Minibinder design against ribosomal-protein-alanine N-acetyltransferase

Target sequence: MREQVILETERLKVTMWAPGDVTLVHQLHSTIETTRYLTGSAPWSNEKCEERLSRWIDDHHSYGTTKYKLLSRDDDRFLGRAGFSFFGGERPDFELGYSLCQTEWGKGYATEIGMALRNWFFARKIADKFIAFTHPDNIASQKVLTKIGMRPCQPMTVEGIMCPTFDYTAAMHDQIAAQLS

Starting binder, 63 residues: MIKLKITPELLEIYNRLIKYFKKKIKEFEKNKGSMSEKKKEEFEREYKRKLVYLLFLIKRFIQ

The predicted pose of the binder on its target:
């Protein structure tokens, strides 16, 4: 089954999930290294991986976006997941998130896909802004969010943890476009 | 009075969501007799999130 390609970058390809991709979801979330800074922090069970895969597929149809499968453009090697989820808590908003296989860290992929997804989000008119929040100890992720042009805003408490939070608005995006002209 | 700007884009999104939500509800009703309580709670939570999203869309087009 060929998955729909959502977008491509110089080195990366973002696609829809297939129902059989639960093994990739487990591969990504089965170690403490990749889940340490996620809420809950424990490696994911098979049941959680199945739930999240089903939810991500459903989210694409419900909200026009989800956290997608991330592949190397060269050889279709699985790299992780990246995209937007609708965060329906007390501060409803679209939330940018990514998680990469540990062997793929330190290659600039998070920044590359973050910038591409940022641009895609407004090109698709998903909403007029999005947020991201990180575990307070995840300094590397905070730097990535800054590099893609997000700015700090009021922190969010997520499952009892006060998380540094960032936003990026259509107005900020339009200002960048105007300055390049 | 609140003035709602109804665009072709909003109508298309709304109609697509209603069709999709009806499909998911029908599947849930068909299968709920064999579902665990945890699975039923997950469906209800996701359905509520979709309702929050519909309100989120409406607020976007009121402003």
């Amino acid at each position: 089954m060929r998955e729909q390609v959502i977008l491509e970058t110089e080195r990366l390809k973002v696609t829809m999930w297939a129902p059989g991709d639960v093994t990739l979801v487990h591969q990504l979330h089965s170690t403490i290294e990749t889940t340490r800074y996620l809420t809950g922090s424990a490696p994911w069970s098979n049941e959680k991986c199945e739930e999240r895969l089903s939810r991500w597929i459903d989210d694409h149809h419900s909200y026009g976006t989800t956290k997608y499968k991330l592949l190397s453009r060269d050889d279709d090697r699985f790299l992780g997941r990246a995209g937007f989820s609708f965060f329906g808590g007390e501060r409803p908003d679209f939330e940018l998130g990514y998680s990469l296989c540990q062997t793929e860290w330190g290659k600039g992929y998070a920044t590359e896909i973050g910038m591409a997804l940022r641009n895609w989000f407004f090109a698709r008119k998903i909403a007029d802004k999005f947020i991201a929040f990180t575990h307070p100890d995840n300094i590397a992720s905070q730097k990535v969010l800054t590099k893609i042009g997000m700015r700090p805003c009021q922190p969010m408490t997520v499952e009892g943890i006060m998380c540094p939070t960032f936003d990026y608005t259509a107005a900020m995006h339009d200002q960048i476009a105007a300055q390049l002209s | 009075m609140i003035k709602l700007k109804i665009t072709p884009e909003l109508l298309e999104i709304y109609n697509r969501l209603i069709k999709y939500f009806k499909k998911k509800i029908k599947e849930f009703e068909k299968n709920k007799g064999s579902m665990s309580e945890k699975k039923k709670e997950e469906f209800e939570r996701e359905y509520k999130r979709k309702l929050v999203y519909l309100l989120f869309l409406i607020k976007r087009f009121i402003q």

The site had two parts. On a helical stretch of the target, Glu47, Glu51, Asp58 and Asp59 surrounded Arg55, with His61, Ser62 and Tyr63 close by. Next to it lay a hydrophobic patch formed by the target's Phe86, Pro92, Phe94 and Ala127. The binder's second helix ran across both parts, while its first helix met the target around Ser62. All structures and binding outcomes here were computed, and none was measured. Each step mutated the running best binder and was compared with it.

Step 1. Phe21 to Trp and Glu42 to Arg were applied to the starting binder. Phe21 had grazed the target's Ser62, and Glu42 had sat near the like-charged Glu51. Summary for the pair: a predicted improvement, and a new running best. Arg42 packed against target Glu51 and formed a salt bridge with it, while Trp21 made no lasting contact. Turning repulsion into attraction was the likely benefit, though the mutations were not separated.

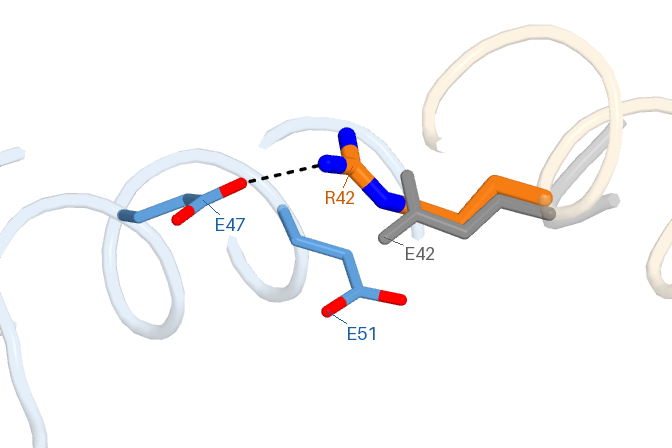
Glu42 to Arg near target Glu47 and Glu51, with the old side chain in gray, the new in orange and target residues in blue. Only one of the repeated predictions is pictured each time, with dashes for its possible hydrogen bonds; some don't hold up in repeat predictions, and the text doesn't count them.

Step 2. Glu46 to Lys came with Arg49 to Tyr. Glu46 had formed a salt bridge with the target's Arg55, close to Asp58 and Asp59. Arg49 had paired with target Asp59, leaned on Tyr63 and hydrogen-bonded to the Phe86 backbone. Binding with these mutations was predicted to worsen greatly, and both were dropped. The binder could not be placed reliably, leaving no new contacts to interpret. Tyrosine may have been a poor substitute for a flexible cation beside Asp59.

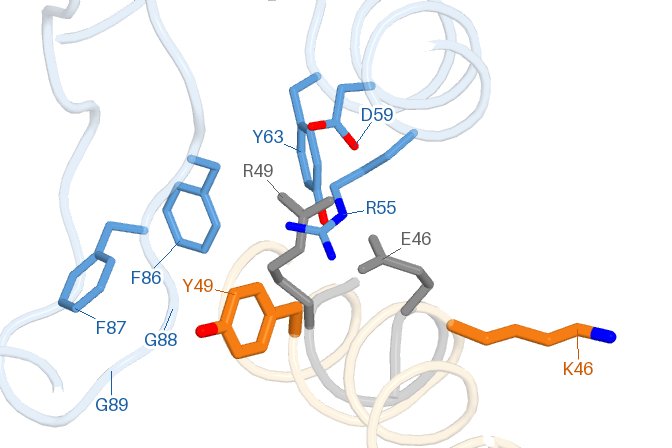
Arg49 to Tyr and Glu46 to Lys, with target Arg55, Asp59, Tyr63 and Phe86.

Step 3. Val52 to Phe was combined with Arg60 to Pro. Val52 had rested on the target's Phe86 and Pro92, and Arg60 had touched Ala127 and hydrogen-bonded to the Ile126 backbone. Adding them was expected to make binding much weaker, so neither was kept. Phe52 lay against target Gly88 and Gly89 instead, and Pro60 had no stable partner. The ring may have been too large for valine's place, and proline may have disturbed the helix end.

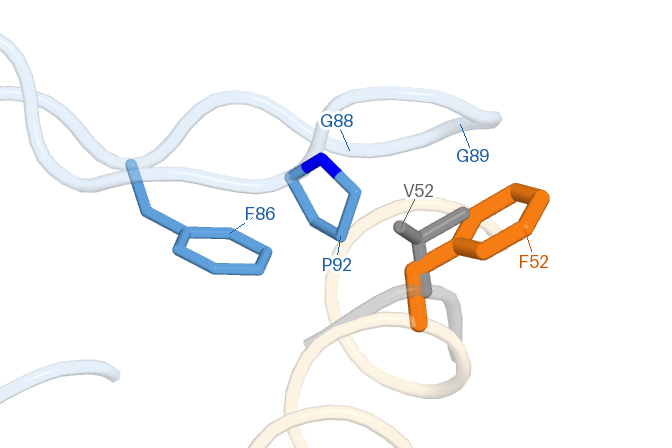
Val52 to Phe, with target Phe86, Gly88, Gly89 and Pro92.

Step 4. Arg49 to Lys was tried alone, altering the residue that reached the target's Asp59, Tyr63 and Phe86 backbone. Summary for Lys49: a neutral change in predicted binding, so arginine stayed. Lysine packed on target Tyr63 and Phe86 without the salt bridge or hydrogen bond, and binder Lys38 lost its bridge to target Glu47. Lysine also avoided the like charge of target Arg55, which perhaps offset those losses.

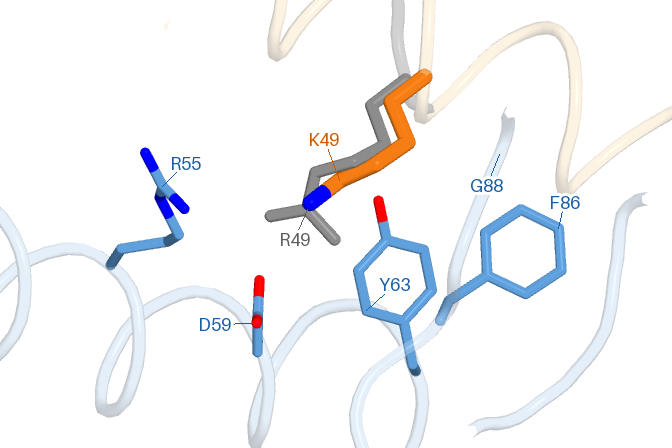
Arg49 to Lys, with target Arg55, Asp59, Tyr63 and Phe86.

Step 5. Glu46 to Leu and Phe56 to Leu came next. Glu46 had paired with the target's Arg55, and Phe56 had covered Phe86, Pro92, Asp93, Phe94 and Ala127. Modelled binding with the two leucines worsened, and they were discarded. Leu46 still touched target Arg55, without a salt bridge, and Leu56 reached only Phe86 and Pro92. The smaller side chain at 56 probably left the hydrophobic patch underfilled.

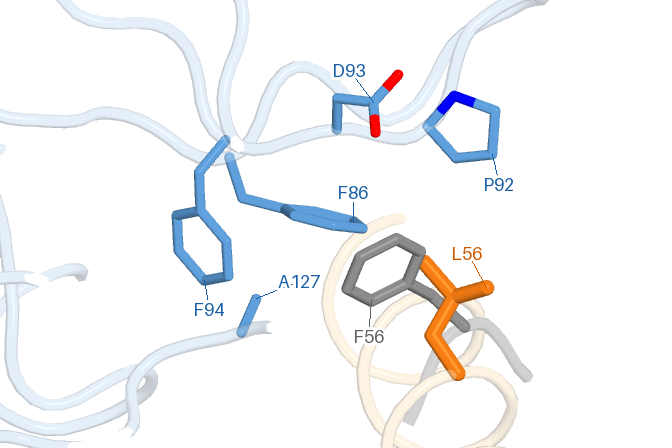
Phe56 to Leu, with target Phe86, Pro92, Asp93, Phe94 and Ala127.

Step 6. Tyr53 to Phe removed one hydroxyl from a ring that had packed on the target's Tyr63, Phe86 and Phe94. This mutation was expected to make binding weaker, and tyrosine stayed. Phe53 kept all three partners. Nearby, binder Phe56 lost target Ala127, and binder Arg60 traded its Ile126 hydrogen bond for a salt bridge to Asp128. The hydroxyl seemed to matter, but the contacts did not show why.

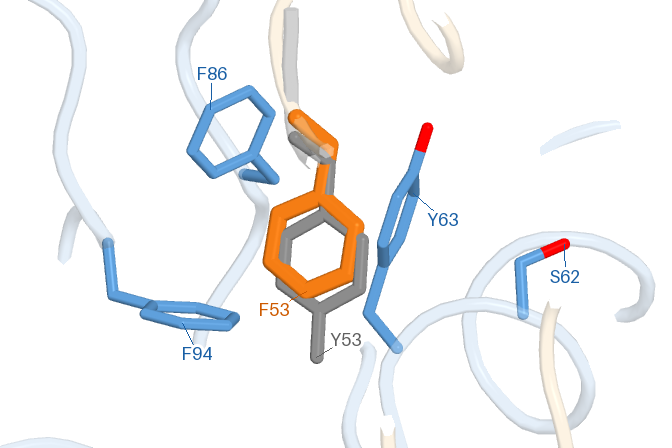
Tyr53 to Phe, with target Ser62, Tyr63, Phe86 and Phe94.

Step 7. Arg42 to Pro and Glu46 to Ser replaced the salt-bridge partners of the target's Glu51 and Arg55, respectively. Summary for this combination: a predicted setback, not carried forward. Pro42 still touched target Glu51 and Ser46 hydrogen-bonded to Asp58, but both bridges were gone. Binder Arg49 also lost its bond to the target's Phe86 backbone. The missing charge pairs and a proline within the helix were both plausible causes.

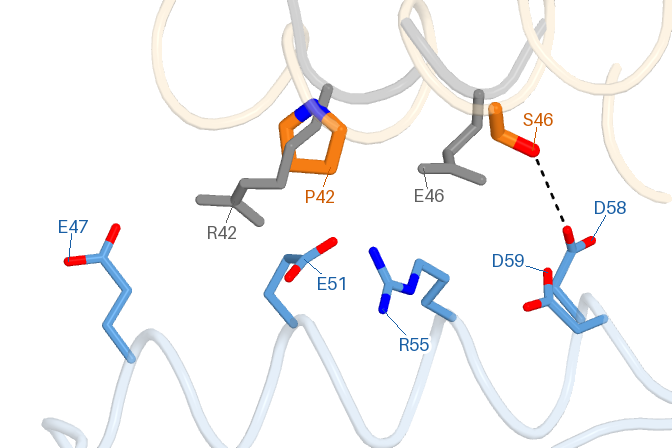
Glu46 to Ser and Arg42 to Pro, with target Glu51, Arg55, Asp58 and Asp59.

Step 8. Arg16 to Leu accompanied Glu46 to Asp. Arg16 had only brushed the target from His61 to Gly64, while Glu46 had reached Arg55. Predicted binding with the pair worsened sharply, and the running best stood. Leu16 made no persistent contact, and Asp46 lost target Arg55 while remaining near Asp58 and Asp59. The shorter acid apparently kept the repulsion without the compensating salt bridge.

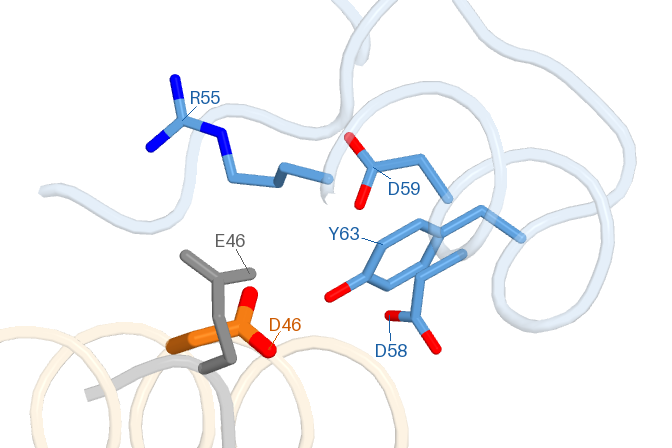
Glu46 to Asp, with target Arg55, Asp58, Asp59 and Tyr63.

Step 9. Leu17 to Ile was paired with Phe56 to Ile. Leu17 had packed on the target's Ser62, and Phe56 had spanned the hydrophobic patch. Adding the isoleucines was expected to weaken binding, so both were set aside. Ile17 hardly reached target Ser62, and Ile56 held only Phe86 and Pro92. The resemblance to step 5 suggested that position 56 needed the reach of a ring, though neither step changed it alone.

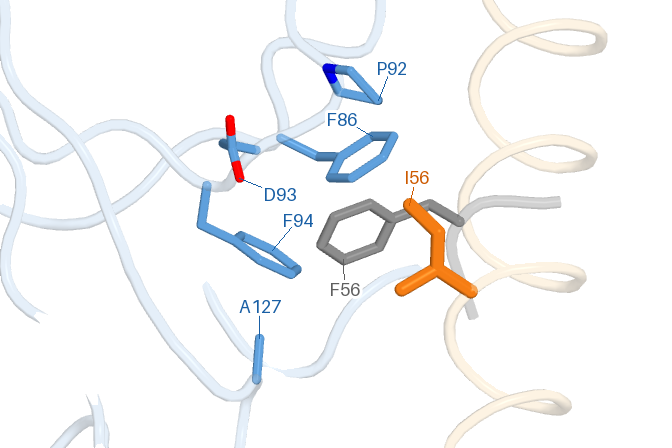
Phe56 to Ile, with target Phe86, Pro92, Phe94 and Ala127.

Step 10. Leu17 to Phe came with Glu46 to Arg. Leu17 had rested on the target's Ser62, and Glu46 had paired with Arg55 beside Asp58 and Asp59. Summary for these mutations: a predicted improvement, and both entered the running best. Phe17 packed on target Ser62 and Tyr63. Arg46 lay along target Ser54 and Arg55, hydrogen-bonding to Ser54 and the Glu51 backbone, and binder Arg60 gained a bridge to target Asp128. A long, positive hydrogen-bond donor probably suited this acidic helix, although the larger ring at 17 may have contributed too.

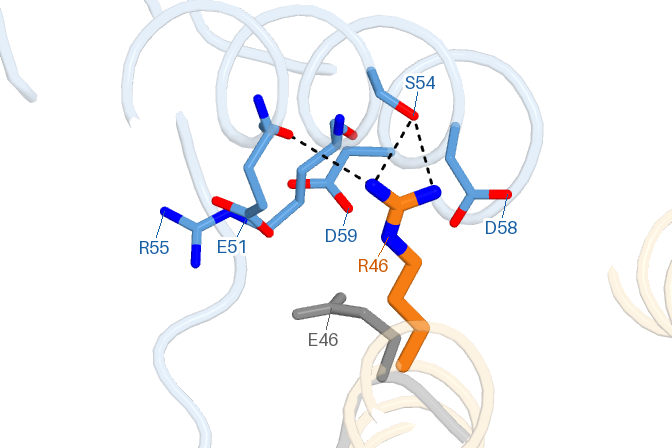
Glu46 to Arg, with target Glu51, Ser54, Arg55, Asp58 and Asp59.

Step 11. Phe17 to Tyr and Arg46 to Glu changed the same positions. Phe17 had touched the target's Ser62 and Tyr63, and Arg46 had engaged Glu51, Ser54 and Arg55. Computed binding with this pair became far worse, and neither was retained. Tyr17 touched only target Ser62. Glu46 recovered the bridge to target Arg55 but lost the Glu51 and Ser54 bonds and again neighboured Asp59. This fitted a preference for arginine at 46, without clearing the added hydroxyl at 17.

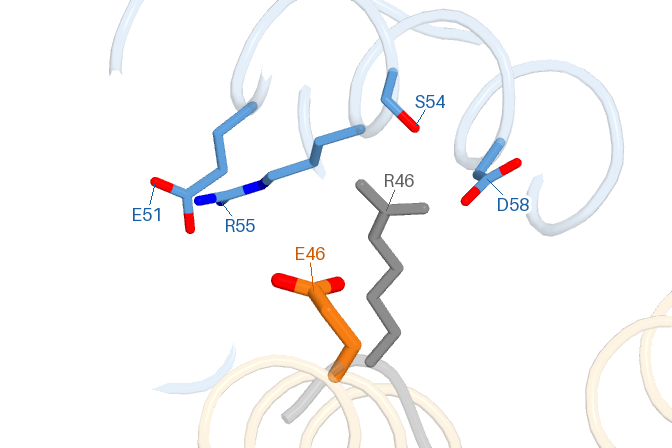
Arg46 to Glu, with target Glu51, Ser54, Arg55 and Asp58.

Step 12. Trp21 to Phe restored the starting residue where tryptophan had held no regular contact with the target. Restoring it was expected to make binding tighter, and this became the running best. Phe21 had no regular contact either, but binder Arg49 and Lys50 both gained packing on target Tyr63. The effect was presumably indirect, perhaps through the fit between the binder's helices. It also hinted that Arg42 had supplied the gain in step 1.

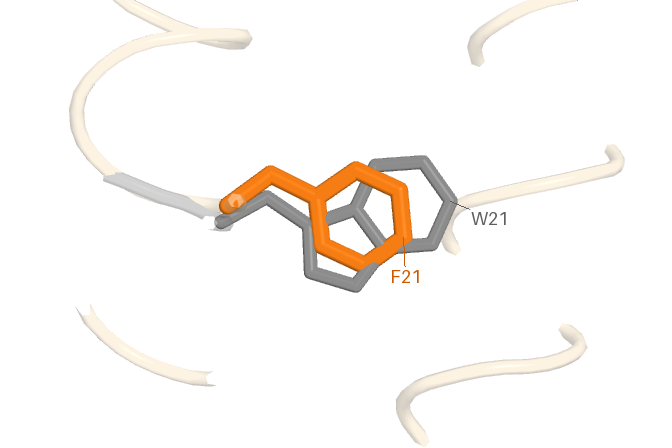
Trp21 to Phe, with no target residue close enough to be drawn.

Step 13. Arg46 to Asp was combined with Arg60 to Phe. By then Arg46 had a salt bridge to the target's Glu51 and a hydrogen bond to Ser54, while Arg60 engaged the Ile126 backbone and Asp128. Summary for the two: a large predicted setback, and both arginines stayed. No dependable binding arrangement emerged. Each mutation removed a positive charge facing a target acid, and Asp46 probably added repulsion.

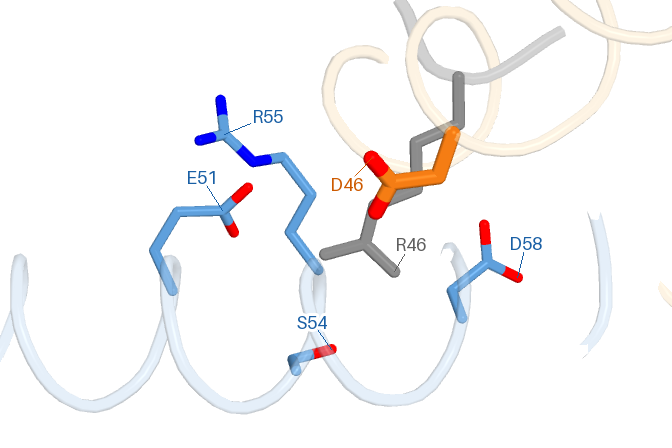
Arg46 to Asp, laid onto the earlier design's pose, with target Glu51, Ser54, Arg55 and Asp58.

Step 14. Arg42 to Glu and Arg46 to Lys altered two residues that had each formed a salt bridge with the target's Glu51. Binding with them was predicted to worsen greatly, so they were dropped. The binder shifted, neither new residue held a contact, and binder Tyr20 lost its hydrogen bond to target Asp58. Glu42 probably restored the original repulsion, and lysine may have lacked arginine's capacity for several hydrogen bonds.

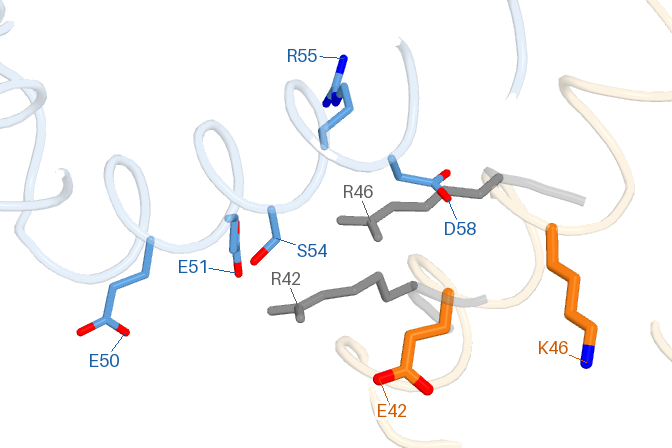
Arg46 to Lys and Arg42 to Glu, with target Glu50, Glu51, Ser54, Arg55 and Asp58.

Step 15. Phe17 to Pro came with Val52 to Ile. Phe17 had packed on the target's Ser62, and Val52 on Phe86 and Pro92. Adding the pair was expected to make binding weaker, and the running best was unchanged. Ile52 kept both target partners and added Gly88, whereas Pro17 only skimmed Ser62. Proline in the first helix was the likelier cause, leaving the merit of Ile52 uncertain.

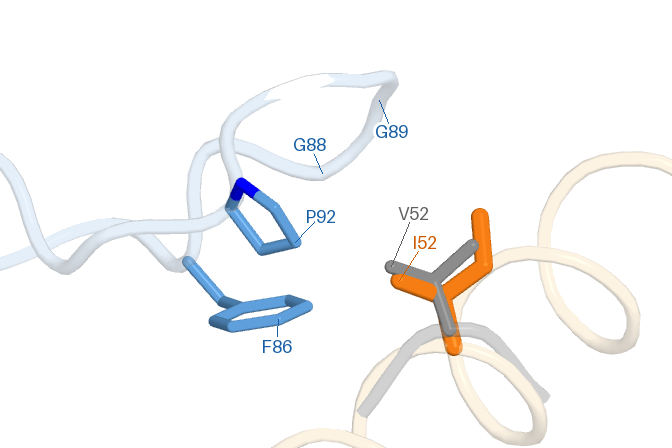
Val52 to Ile, with target Phe86, Gly88, Gly89 and Pro92.

Step 16. Arg16 to Asp accompanied Tyr20 to Leu. Arg16 had sat near the target's like-charged Arg124. Tyr20 had hydrogen-bonded to target Asp58 and packed on Asp58, His61 and Ser62. Summary for these mutations: a large predicted setback, with neither kept. Asp16 found no partner, and Leu20 retained only target Ser62. Binder Lys24 gained a bridge to target Asp58, which apparently could not replace tyrosine's ring and hydroxyl, though losing Arg16 may also have mattered.

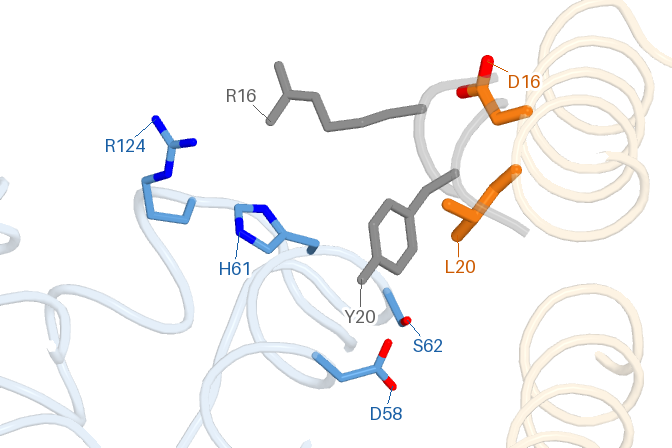
Tyr20 to Leu and Arg16 to Asp, with target Asp58, His61, Ser62 and Arg124.

Step 17. Arg42 to His was paired with Arg49 to Asn. Arg42 had bridged to the target's Glu51, and Arg49 to Asp59 while packing on Tyr63 and Phe86. Modelled binding with the pair worsened steeply, and both were discarded. The prediction gave no trustworthy placement for the binder. These shorter, largely uncharged side chains probably supplied neither the reach nor the charge that suited the acidic surface.

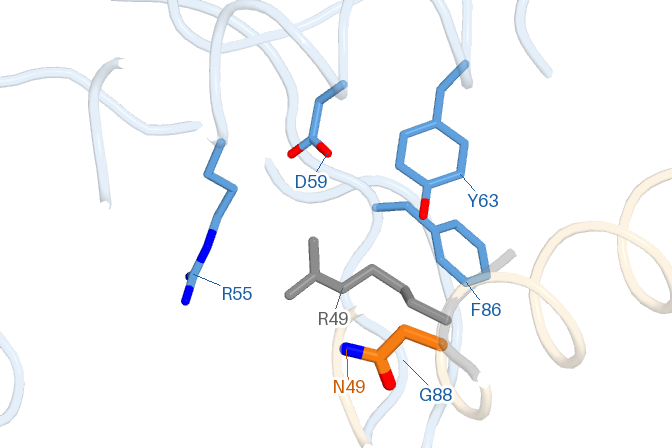
Arg49 to Asn, with target Arg55, Asp59, Tyr63 and Phe86.

Step 18. Ile13 to Phe came with Phe17 to Leu. Ile13 had lightly touched the target's Lys125, and Phe17 had packed on Ser62. Adding them was expected to make binding much weaker, so neither was adopted. The binder's position was too uncertain for contacts to explain the result. Leu17 had been compatible with a defined interface earlier, which cast suspicion on the bulk of Phe13.

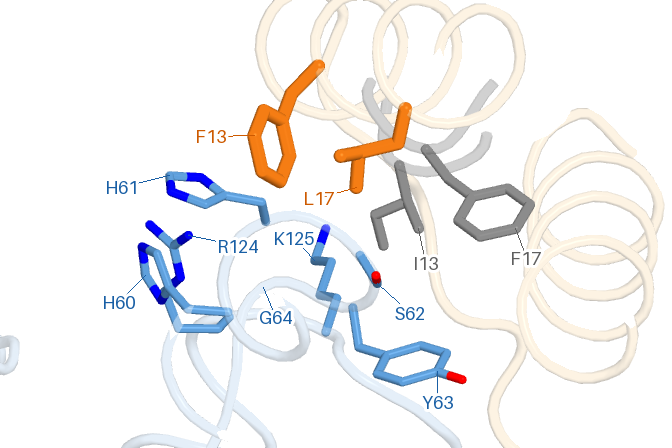
Phe17 to Leu and Ile13 to Phe, with target His61, Ser62, Tyr63, Arg124 and Lys125.

The best design overall came from step 12 and differed from the start by Leu17 to Phe, Glu42 to Arg and Glu46 to Arg. Its interface was modelled with confidence, and its predicted binding was far better than the starting binder's.

Final sequence: MIKLKITPELLEIYNRFIKYFKKKIKEFEKNKGSMSEKKKERFERRYKRKLVYLLFLIKRFIQ

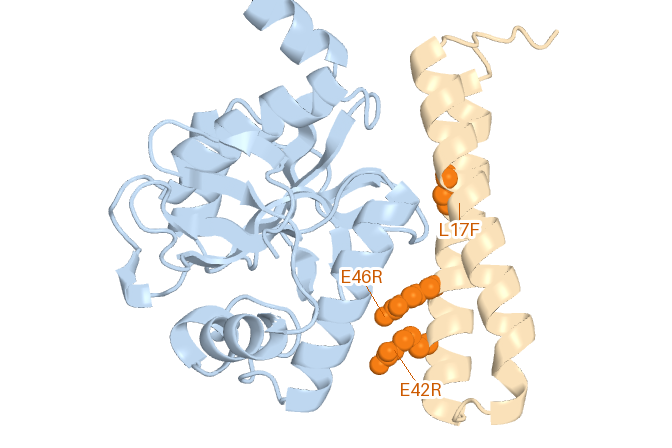
The final complex, with the target in pale blue, the binder in pale orange and side chains that differ from the start as orange spheres.

Along the target's acidic helix, the predictions favored long, positive side chains: arginine at binder positions 42 and 46, facing target Glu51 and Ser54, and arginine or lysine at 49. On the hydrophobic patch they favored Tyr53 with its hydroxyl, a full ring at 56 and a compact residue such as valine at 52, with Arg60 reaching target Ile126 and Asp128. In the first helix they favored Phe17 and Tyr20 against the target from Asp58 to Ser62, and phenylalanine over tryptophan at 21.

The predictions disfavored designs with acids at binder positions 42 or 46, smaller aliphatic residues at 20 or 56, bulky rings at 13 or 52, or prolines in the helices. Most of these preferences were inferred from paired mutations, and only those at 21, 49 and 53 were tested singly.